The target was the sulfurtransferase TusA.

Target sequence: MKKIFEKKRNILDLRGLYCPDVVSSLRKTMRNIKNGDIILVISDDISIKQDIQYFCNFMGHNILDYHDKYIPFRYLLKRGSSTIT

Starting nanobody, numbered sequentially along the chain: QVQLVETGGGSVQAGDSLTLSCAASERIESLGFIGWYRQVPGKEREPVAALYLRSSSPNYADSVEGRFTISRDNAKNTMYLRMSSLKPEDTAVYYCAAVTGAFPGRPIYYWGQGTQVTVSS

The predicted pose of the binder on its target:
């Protein structure tokens, strides 16, 4: 047993990107992880908050936590199934 | 309160095109999100296409990307789903949906009644 009990964590770092396509980047990242996996999104751009909210709502992902008062902005997301209840 | 009414469903053959319409009771530009879901009997609703009105970027499910196009007409207060190269597996009830809600609160979903799309091989 070489793995300590840890949640799989993935990082999507959007800092320093000029005019990033946030939705496309989120979609690509979510495609490469499994349901239940955790991703940390990092940004200096407050405007992505709404994009993250609507993307997660549409795709059925969960926003577990967020810090959006001071740079860097951080959003902790959990990949869900592509279903809505 | 947002009310949504879908039209444009019907029966077509594989390879055909079909356009769905969703008329909204609120101005489209005042919504944060509007989109399409579909449901096959015995399965959960699945996302198809969405328009994120703040970013102007569409998002599509992998199974429809390249074949479906979401658009809007603000003057008619209507969103459209243009479906091309239809396949039998696209057969479903298609629902228009709008999502509102304050971050960090829970999203509030508003649903239309659904419109049937049937694609014969």
């Amino acid at each position: 047993m070489k793995k300590i009990f840890e949640k799989k964590r993935n990082i999507l770092d959007l800092r320093g990107l000029y005019c990033p396509d946030v939705v496309s980047s989120l979609r690509k990242t979510m495609r490469n992880i499994k349901n239940g996996d955790i991703i940390l999104v990092i940004s200096d751009d407050i405007s992505i908050k709404q994009d993250i909210q609507y993307f997660c709502n549409f795709m059925g992902h969960n926003i577990l936590d967020y810090h959006d008062k001071y740079i860097p902005f951080r959003y902790l997301l959990k990949r869900g199934s592509s279903t809505i209840t | 309160q947002v009310q949504l009414v879908e039209t444009g469903g019907g029966s077509v053959q594989a390879g055909d095109s079909l356009t769905l319409s969703c008329a909204a009771s609120e101005r489209i530009e005042s919504l944060g999100f509007i989109g399409w879901y579909r449901q096959v009997p015995g399965k959960e609703r699945e996302p198809v296409a969405a328009l994120y009105l703040r970013s102007s970027s569409p998002n599509y499910a992998d199974s429809v990307e390249g074949r479906f196009t979401i658009s809007r007409d603000n003057a008619k207060n209507t969103m459209y789903l243009r479906m091309s190269s239809l396949k039998p597996e696209d057969t479903a009830v298609y629902y228009c949906a709008a999502v509102t809600g304050a971050f960090p609160g829970r999203p509030i979903y508003y649903w239309g009644q659904g419109t049937q799309v049937t694609v014969s091989s």

All structures, and all verdicts on whether binding grew stronger, weakened or held steady, were computed rather than measured.

## Round 1: position 54

With asparagine in place of the nanobody's Arg54, predicted affinity fell. This CDR2 arginine had rested against the target's Gln50, and the shorter asparagine may have lacked the reach to do so. The variant could not be placed reliably on the target, so its contacts were unknown.

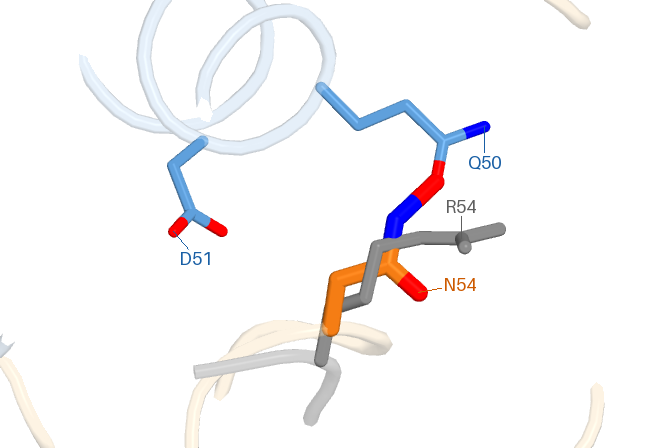
Asparagine (orange) in place of Arg54 (gray), with the target's Gln50 and Asp51 (blue). The close-ups each come from a single predicted structure, whose polar contacts are dashed; the text counts only contacts that most of the models share.

## Round 2: all three CDRs

This round put tyrosine in place of Phe33, Ser55 and Phe103, and arginine in place of Tyr52. The variant came out behind in the prediction, with no dependable binding geometry.

In the current lead, Phe33 lay against the target's Tyr54 and Phe58, and Tyr52 against the target's Val23, Tyr54 and Phe55. Bringing a charge onto this largely nonpolar patch may have been costly, but the four replacements could not be judged separately.

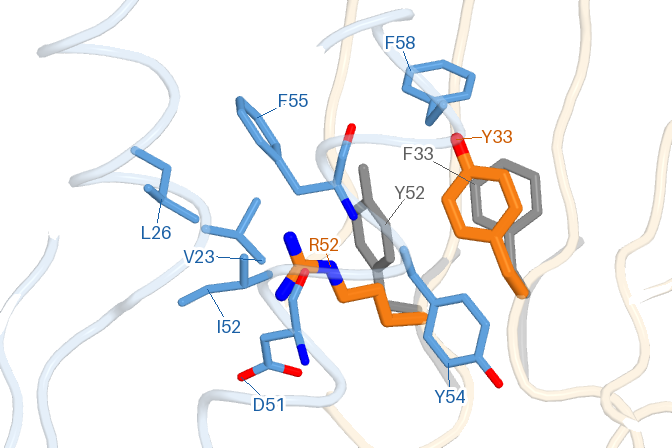
Arginine in place of Tyr52 and tyrosine in place of Phe33, overlaid on the earlier pose near the target's Val23, Tyr54, Phe55 and Phe58.

## Round 3: positions 33, 55, 101 and 107

Methionine in place of Phe33, asparagine in place of Ser55, glutamine in place of Gly101 and threonine in place of Pro107 together had a negative predicted effect.

Methionine removed the ring that had met the target's Tyr54 and Phe58. In CDR3, Gly101 had made a backbone hydrogen bond to the target's Gln53, and Pro107 had leaned on the target's Asn57. Replacing glycine and proline can reshape a loop, though no credible model of the complex emerged to show whether that happened.

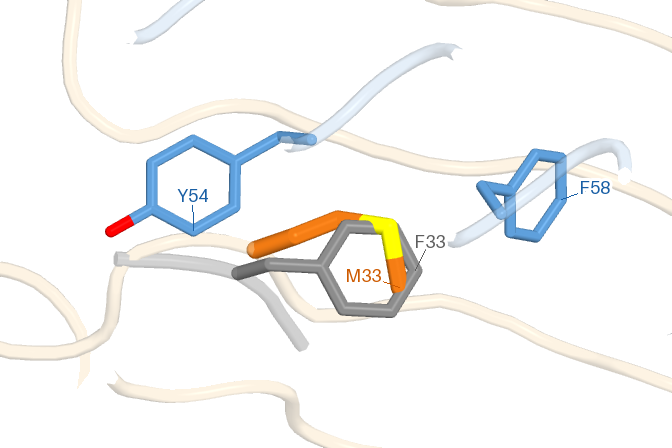
Methionine in place of Phe33, beside the target's Tyr54 and Phe58.

## Round 4: positions 55 and 102

Predicted affinity fell with glycine in place of Ser55 and tyrosine in place of Ala102. Ser55 had only grazed the target's Val23 and Asp51, and Ala102 the target's Gln53. Such faint contacts did not explain the result, and the variant's own placement was uncertain.

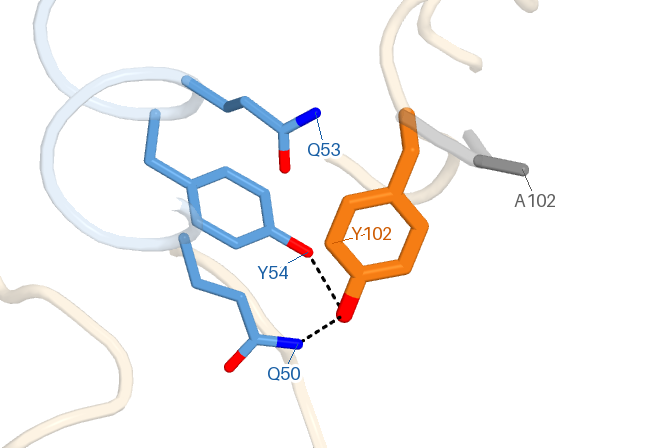
Tyrosine in place of Ala102, with the target's Gln50, Gln53 and Tyr54.

## Round 5: position 32

Arginine in place of Gly32 came out behind in the prediction. The CDR1 glycine had just brushed the target's Tyr54. A long, charged side chain may have crowded that spot or strained the loop, but the modelled complex was too uncertain to tell.

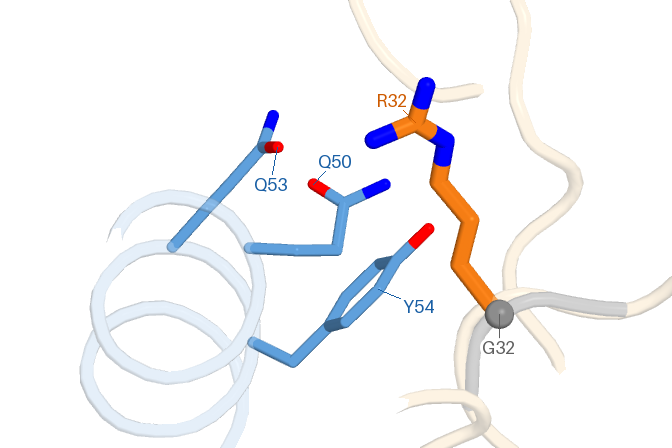
Arginine in place of Gly32, overlaid on the earlier pose near the target's Gln50, Gln53 and Tyr54.

## Round 6: CDR1 and CDR3

The next variant had phenylalanine in place of Gly32, tyrosine in place of Gly101, and leucine in place of both Phe103 and Pro107. The predicted effect was negative, and no clear binding mode was found.

Two glycines near the target became bulky rings. Meanwhile, position 103 lost a ring that had nestled against the target's Lys49, Gln53, Ile63 and Tyr66. Either change could have hurt, and the proline replacement could not be assessed in such company.

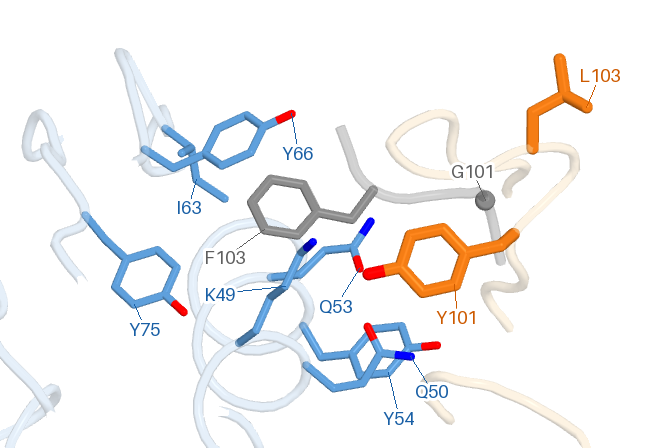
Leucine in place of Phe103 and tyrosine in place of Gly101, overlaid on the earlier pose near the target's Lys49, Gln53, Tyr54, Ile63 and Tyr66.

## Round 7: position 103

Serine in place of Phe103 lowered predicted affinity and left the nanobody without a well-defined position on the target. A small, polar serine could hardly cover the target's Ile63 and Tyr66 or the hydrocarbon stretch of its Lys49. Because this replacement was made alone, it suggested that the phenyl ring helped anchor CDR3.

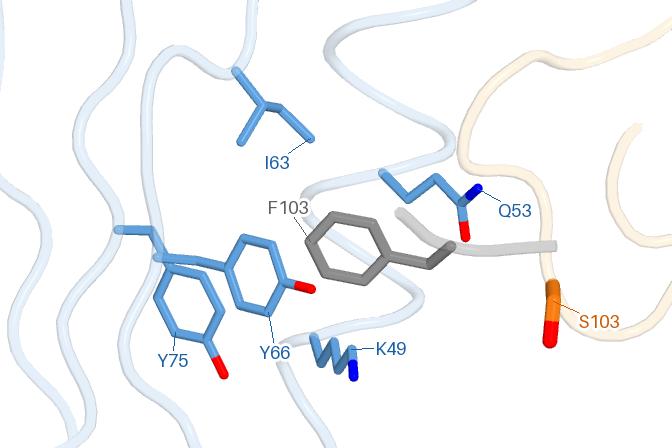
Serine in place of Phe103, overlaid on the earlier pose near the target's Lys49, Gln53, Ile63 and Tyr66.

## Round 8: positions 32, 52, 54 and 109

A variant with serine in place of Gly32, glutamate in place of Tyr52, tyrosine in place of Arg54 and tryptophan in place of Tyr109 came out behind in the prediction.

Glutamate offered a charge where a ring had covered the target's Val23, Tyr54 and Phe55. Tryptophan lacked the hydroxyl of Tyr109, a residue that had hydrogen-bonded to the backbone of the target's Asn57. Without a trustworthy structure, these remained only possible causes.

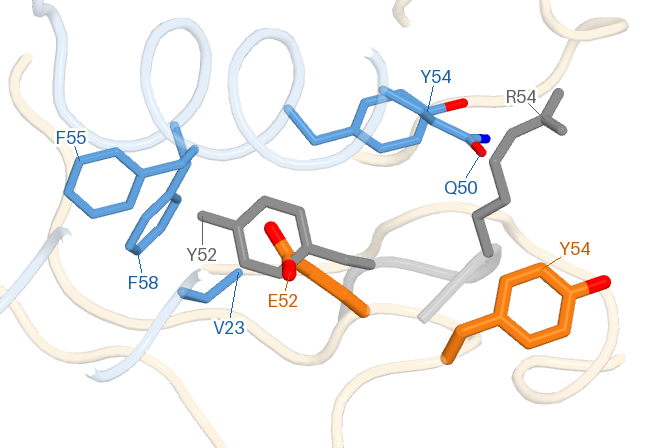
Glutamate in place of Tyr52 and tyrosine in place of Arg54, with the target's Val23, Gln50, Tyr54, Phe55 and Phe58.

## Round 9: positions 101 and 103

With alanine in place of Gly101 and isoleucine in place of Phe103, the predicted effect was negative, and the new contacts could not be established. Isoleucine is hydrophobic, but its branched shape may have fitted poorly where a flat ring had met the target's Tyr66. Alanine may also have restricted the backbone that bonded to the target's Gln53. The starting nanobody remained the current lead.

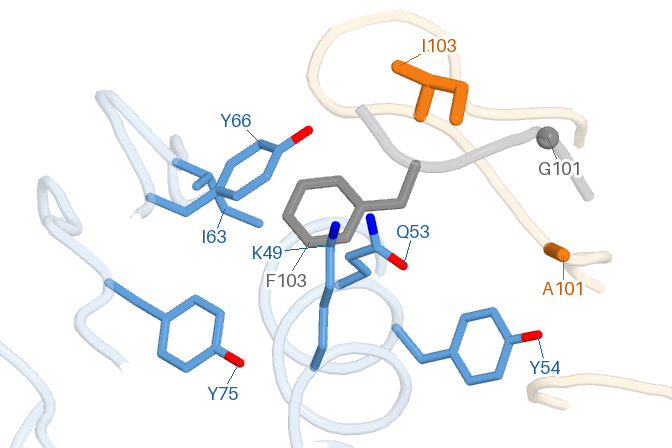
Isoleucine in place of Phe103 and alanine in place of Gly101, with the target's Lys49, Gln53, Tyr54, Ile63 and Tyr66.

## Round 10: position 33

Tyrosine went in place of Phe33, and predicted affinity rose sharply. The ring still lay against the target's Tyr54 and Phe58, and the residue now also hydrogen-bonded to the target's Asn57. The added hydroxyl apparently reached a polar partner at the edge of the aromatic patch without sacrificing packing.

Nearby, the nanobody's Tyr109 traded its bond to the backbone of the target's Asn57 for one to that residue's side chain. Framework Tyr37 lost its bond to the backbone of the target's Phe58.

This variant became the current lead. The same replacement had been present in round 2, where its companions evidently masked its benefit.

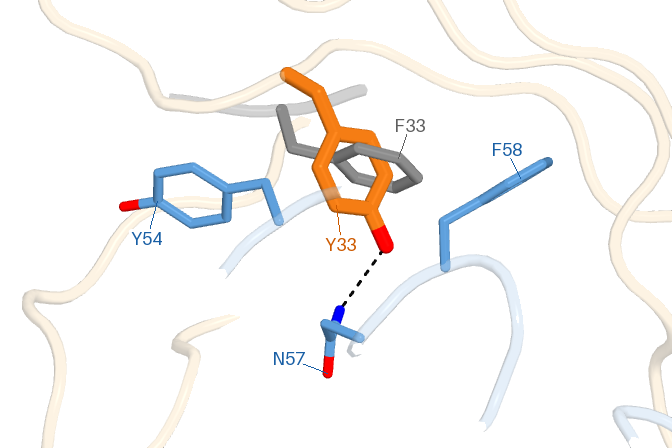
Tyrosine in place of Phe33, with the target's Tyr54, Asn57 and Phe58.

## Round 11: positions 54 and 100

Lysine in place of Arg54, together with proline in place of Thr100, came out far behind in the prediction. In the current lead, Arg54 rested on the target's Ser47, while Thr100 scarcely reached the target's Tyr54. Lysine kept the charge but lost arginine's broad, flat tip, and proline may have distorted CDR3. No reliable complex was obtained to distinguish these possibilities.

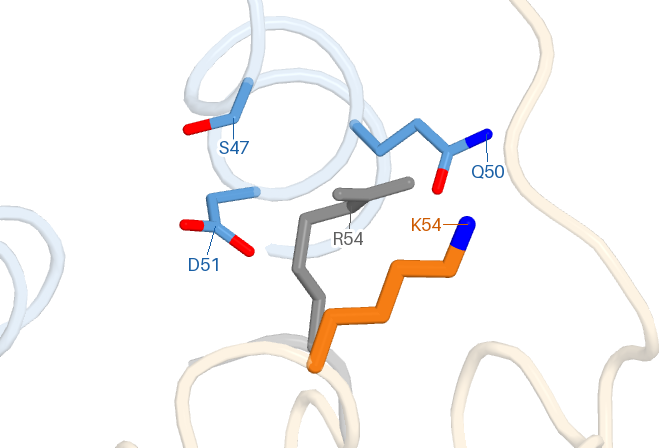
Lysine in place of Arg54, overlaid on the earlier pose near the target's Ser47, Gln50 and Asp51.

## Round 12: positions 32, 101, 103 and 109

This round combined phenylalanine in place of Gly32, tyrosine in place of Gly101, tryptophan in place of Phe103 and proline in place of Tyr109. Predicted affinity fell steeply, and the binding geometry became uncertain.

In the current lead, the backbones of Gly101 and Phe103 hydrogen-bonded to the target's Tyr54 and Gln53, respectively. Such close approaches may have left little room for larger side chains. Proline also could not reproduce the bond from Tyr109 to the target's Asn57.

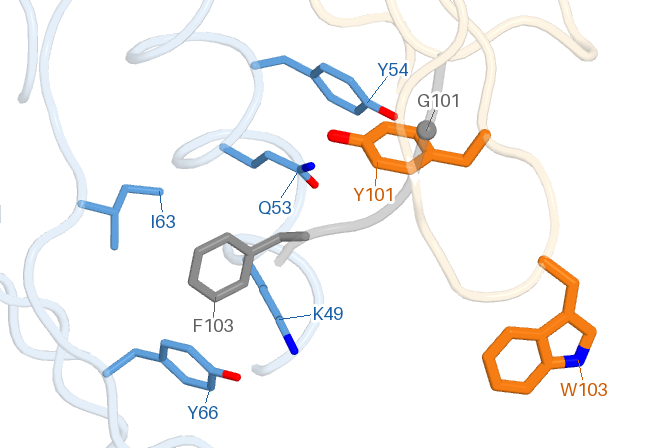
Tryptophan in place of Phe103 and tyrosine in place of Gly101, overlaid on the earlier pose near the target's Gln53, Tyr54, Ile63 and Tyr66.

## Round 13: positions 52 and 100

The predicted effect of arginine in place of Tyr52 and lysine in place of Thr100 was strongly negative. Tyr52 had been packed against the target's Val23, Tyr54, Phe55 and Phe58, a surface that seemed ill suited to a charge. The lysine added another charge near the target's Tyr54 and could have shared the blame. Neither new residue could be located with confidence.

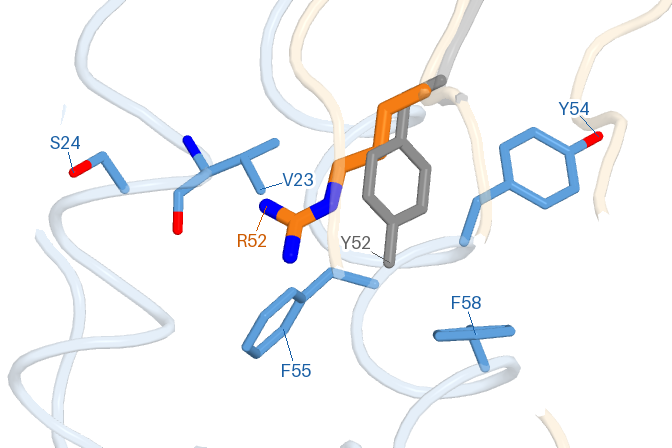
Arginine in place of Tyr52, overlaid on the earlier pose near the target's Val23, Tyr54, Phe55 and Phe58.

## Round 14: positions 52 and 103

Arginine in place of Tyr52, now paired with methionine in place of Phe103, came out far behind in the prediction and gave no convincing complex. The pair removed rings from two separate target patches, one around Phe55 and the other around Ile63 and Tyr66. Flexible side chains probably filled these sites less well, though their individual costs were unknown.

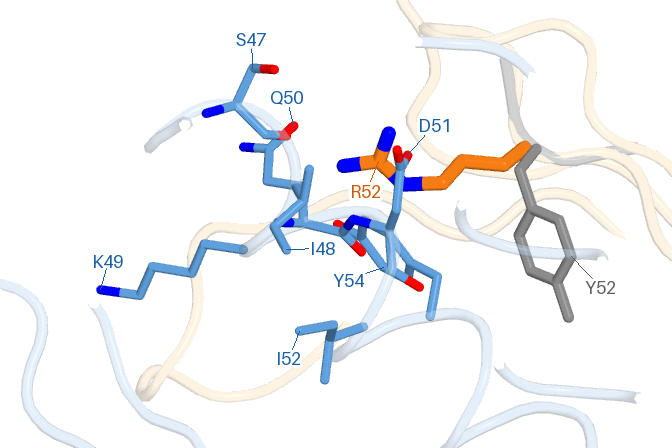
Arginine in place of Tyr52, overlaid on the earlier pose, with the target's Ser47, Gln50, Asp51 and Tyr54.

## Round 15: positions 58 and 109

With threonine in place of Pro58 and arginine in place of Tyr109, predicted affinity rose. Like the proline, Thr58 made only glancing contact with the target's Val23. Arg109 kept the hydrogen bond to the side chain of the target's Asn57 and added bonds to the backbone of that residue and of the target's terminal Thr85.

Arginine's length and multiple donor groups plausibly suited this polar rim, although it was not tested alone. Elsewhere, the nanobody's Tyr37 regained its bond to the target's Phe58 backbone, while its Pro47 and Val99 packed against the target's Met59 and Tyr54, respectively. Both replacements passed into the current lead.

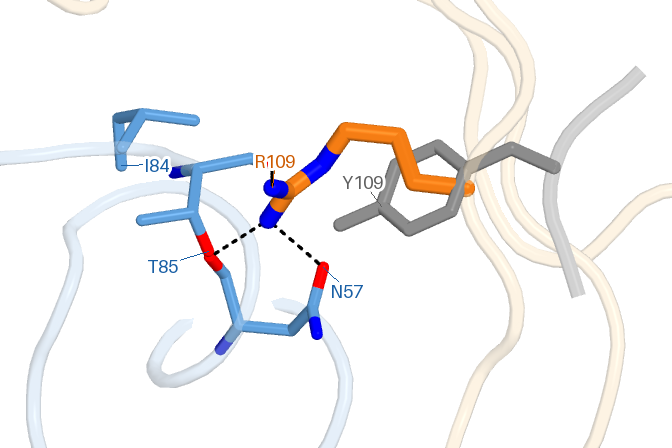
Arginine in place of Tyr109, with the target's Asn57, Ile84 and Thr85.

## Round 16: positions 100, 106, 107 and 108

Valine in place of Thr100, glutamate in place of Arg106, leucine in place of Pro107 and lysine in place of Ile108 came out ahead in the prediction.

Only Leu107 touched the target consistently. It kept proline's contacts with the target's Gln53 and Asn57 and also reached the target's Tyr54. Leucine here had been part of the variant that fell behind in round 6, so any benefit depended on context or had been outweighed there. The other three replacements may have acted through loop shape, and none of the four could be credited individually.

New hydrogen bonds linked the nanobody's Tyr33 to the target's Phe58 backbone, its Ser55 to the target's Asp51, and its Phe103 backbone to the target's Gln50. Its Ser57 and Val99 lost their packing against the target's Val23 and Tyr54, respectively. All four replacements were kept.

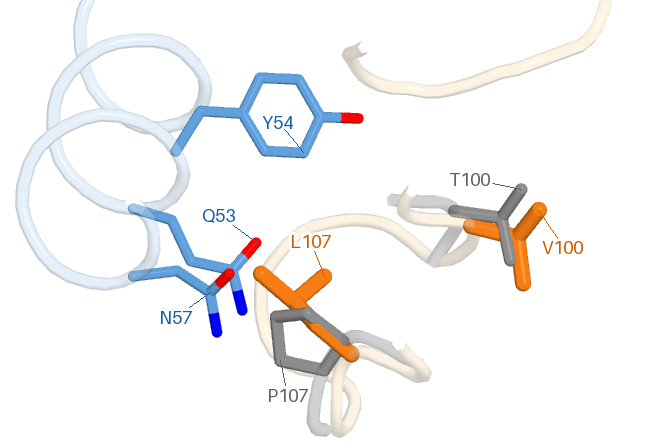
Leucine in place of Pro107 and valine in place of Thr100, with the target's Gln53, Tyr54 and Asn57.

The round 16 variant was the best design overall, carrying Tyr33, Thr58, Val100, Glu106, Leu107, Lys108 and Arg109. Its predicted affinity was far above that of the starting nanobody, although confidence in the modelled interface was only moderate.

Final sequence: QVQLVETGGGSVQAGDSLTLSCAASERIESLGYIGWYRQVPGKEREPVAALYLRSSSTNYADSVEGRFTISRDNAKNTMYLRMSSLKPEDTAVYYCAAVVGAFPGELKRYWGQGTQVTVSS

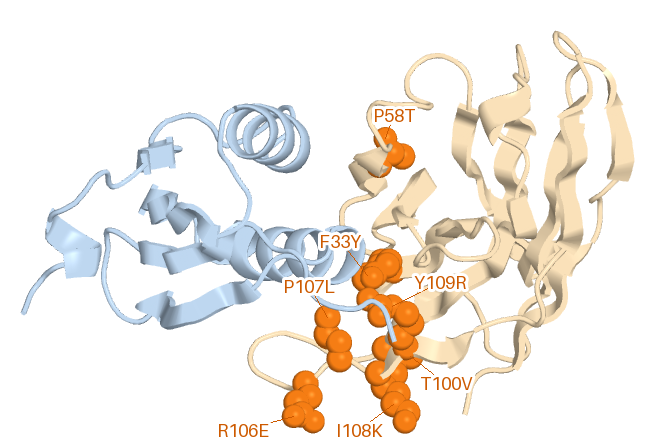
The final complex, with the target in pale blue, the nanobody in pale orange and the side chains that differed from the start as orange spheres.

The predictions favored aromatic cover for the target's helical patch of Val23, Tyr54, Phe55 and Phe58. The nanobody's Tyr33 and Tyr52 supplied it, supported by Tyr37, Pro47 and Ala50. The clearest single gain came at position 33, from a ring that could also hydrogen-bond to the target's Asn57. The nanobody's Phe103 covered a second patch by the target's Lys49, Gln53 and Tyr66, and every variant that replaced it fell behind.

Around these rings, the favored design had nonpolar Leu107 against the target's Tyr54 and the long donor Arg109 bridging the target's Asn57 and Thr85. Framework Asp62 and Glu65, never varied, formed salt bridges with the target's Arg27, and Asp62 also paired with the target's Arg31.

The predictions argued against serine at nanobody position 103, asparagine at 54 and arginine at 32. On the weaker evidence of combined replacements, they also disfavored a charge at position 52 and any side chain in place of Gly101, where CDR3 pressed its backbone close to the target.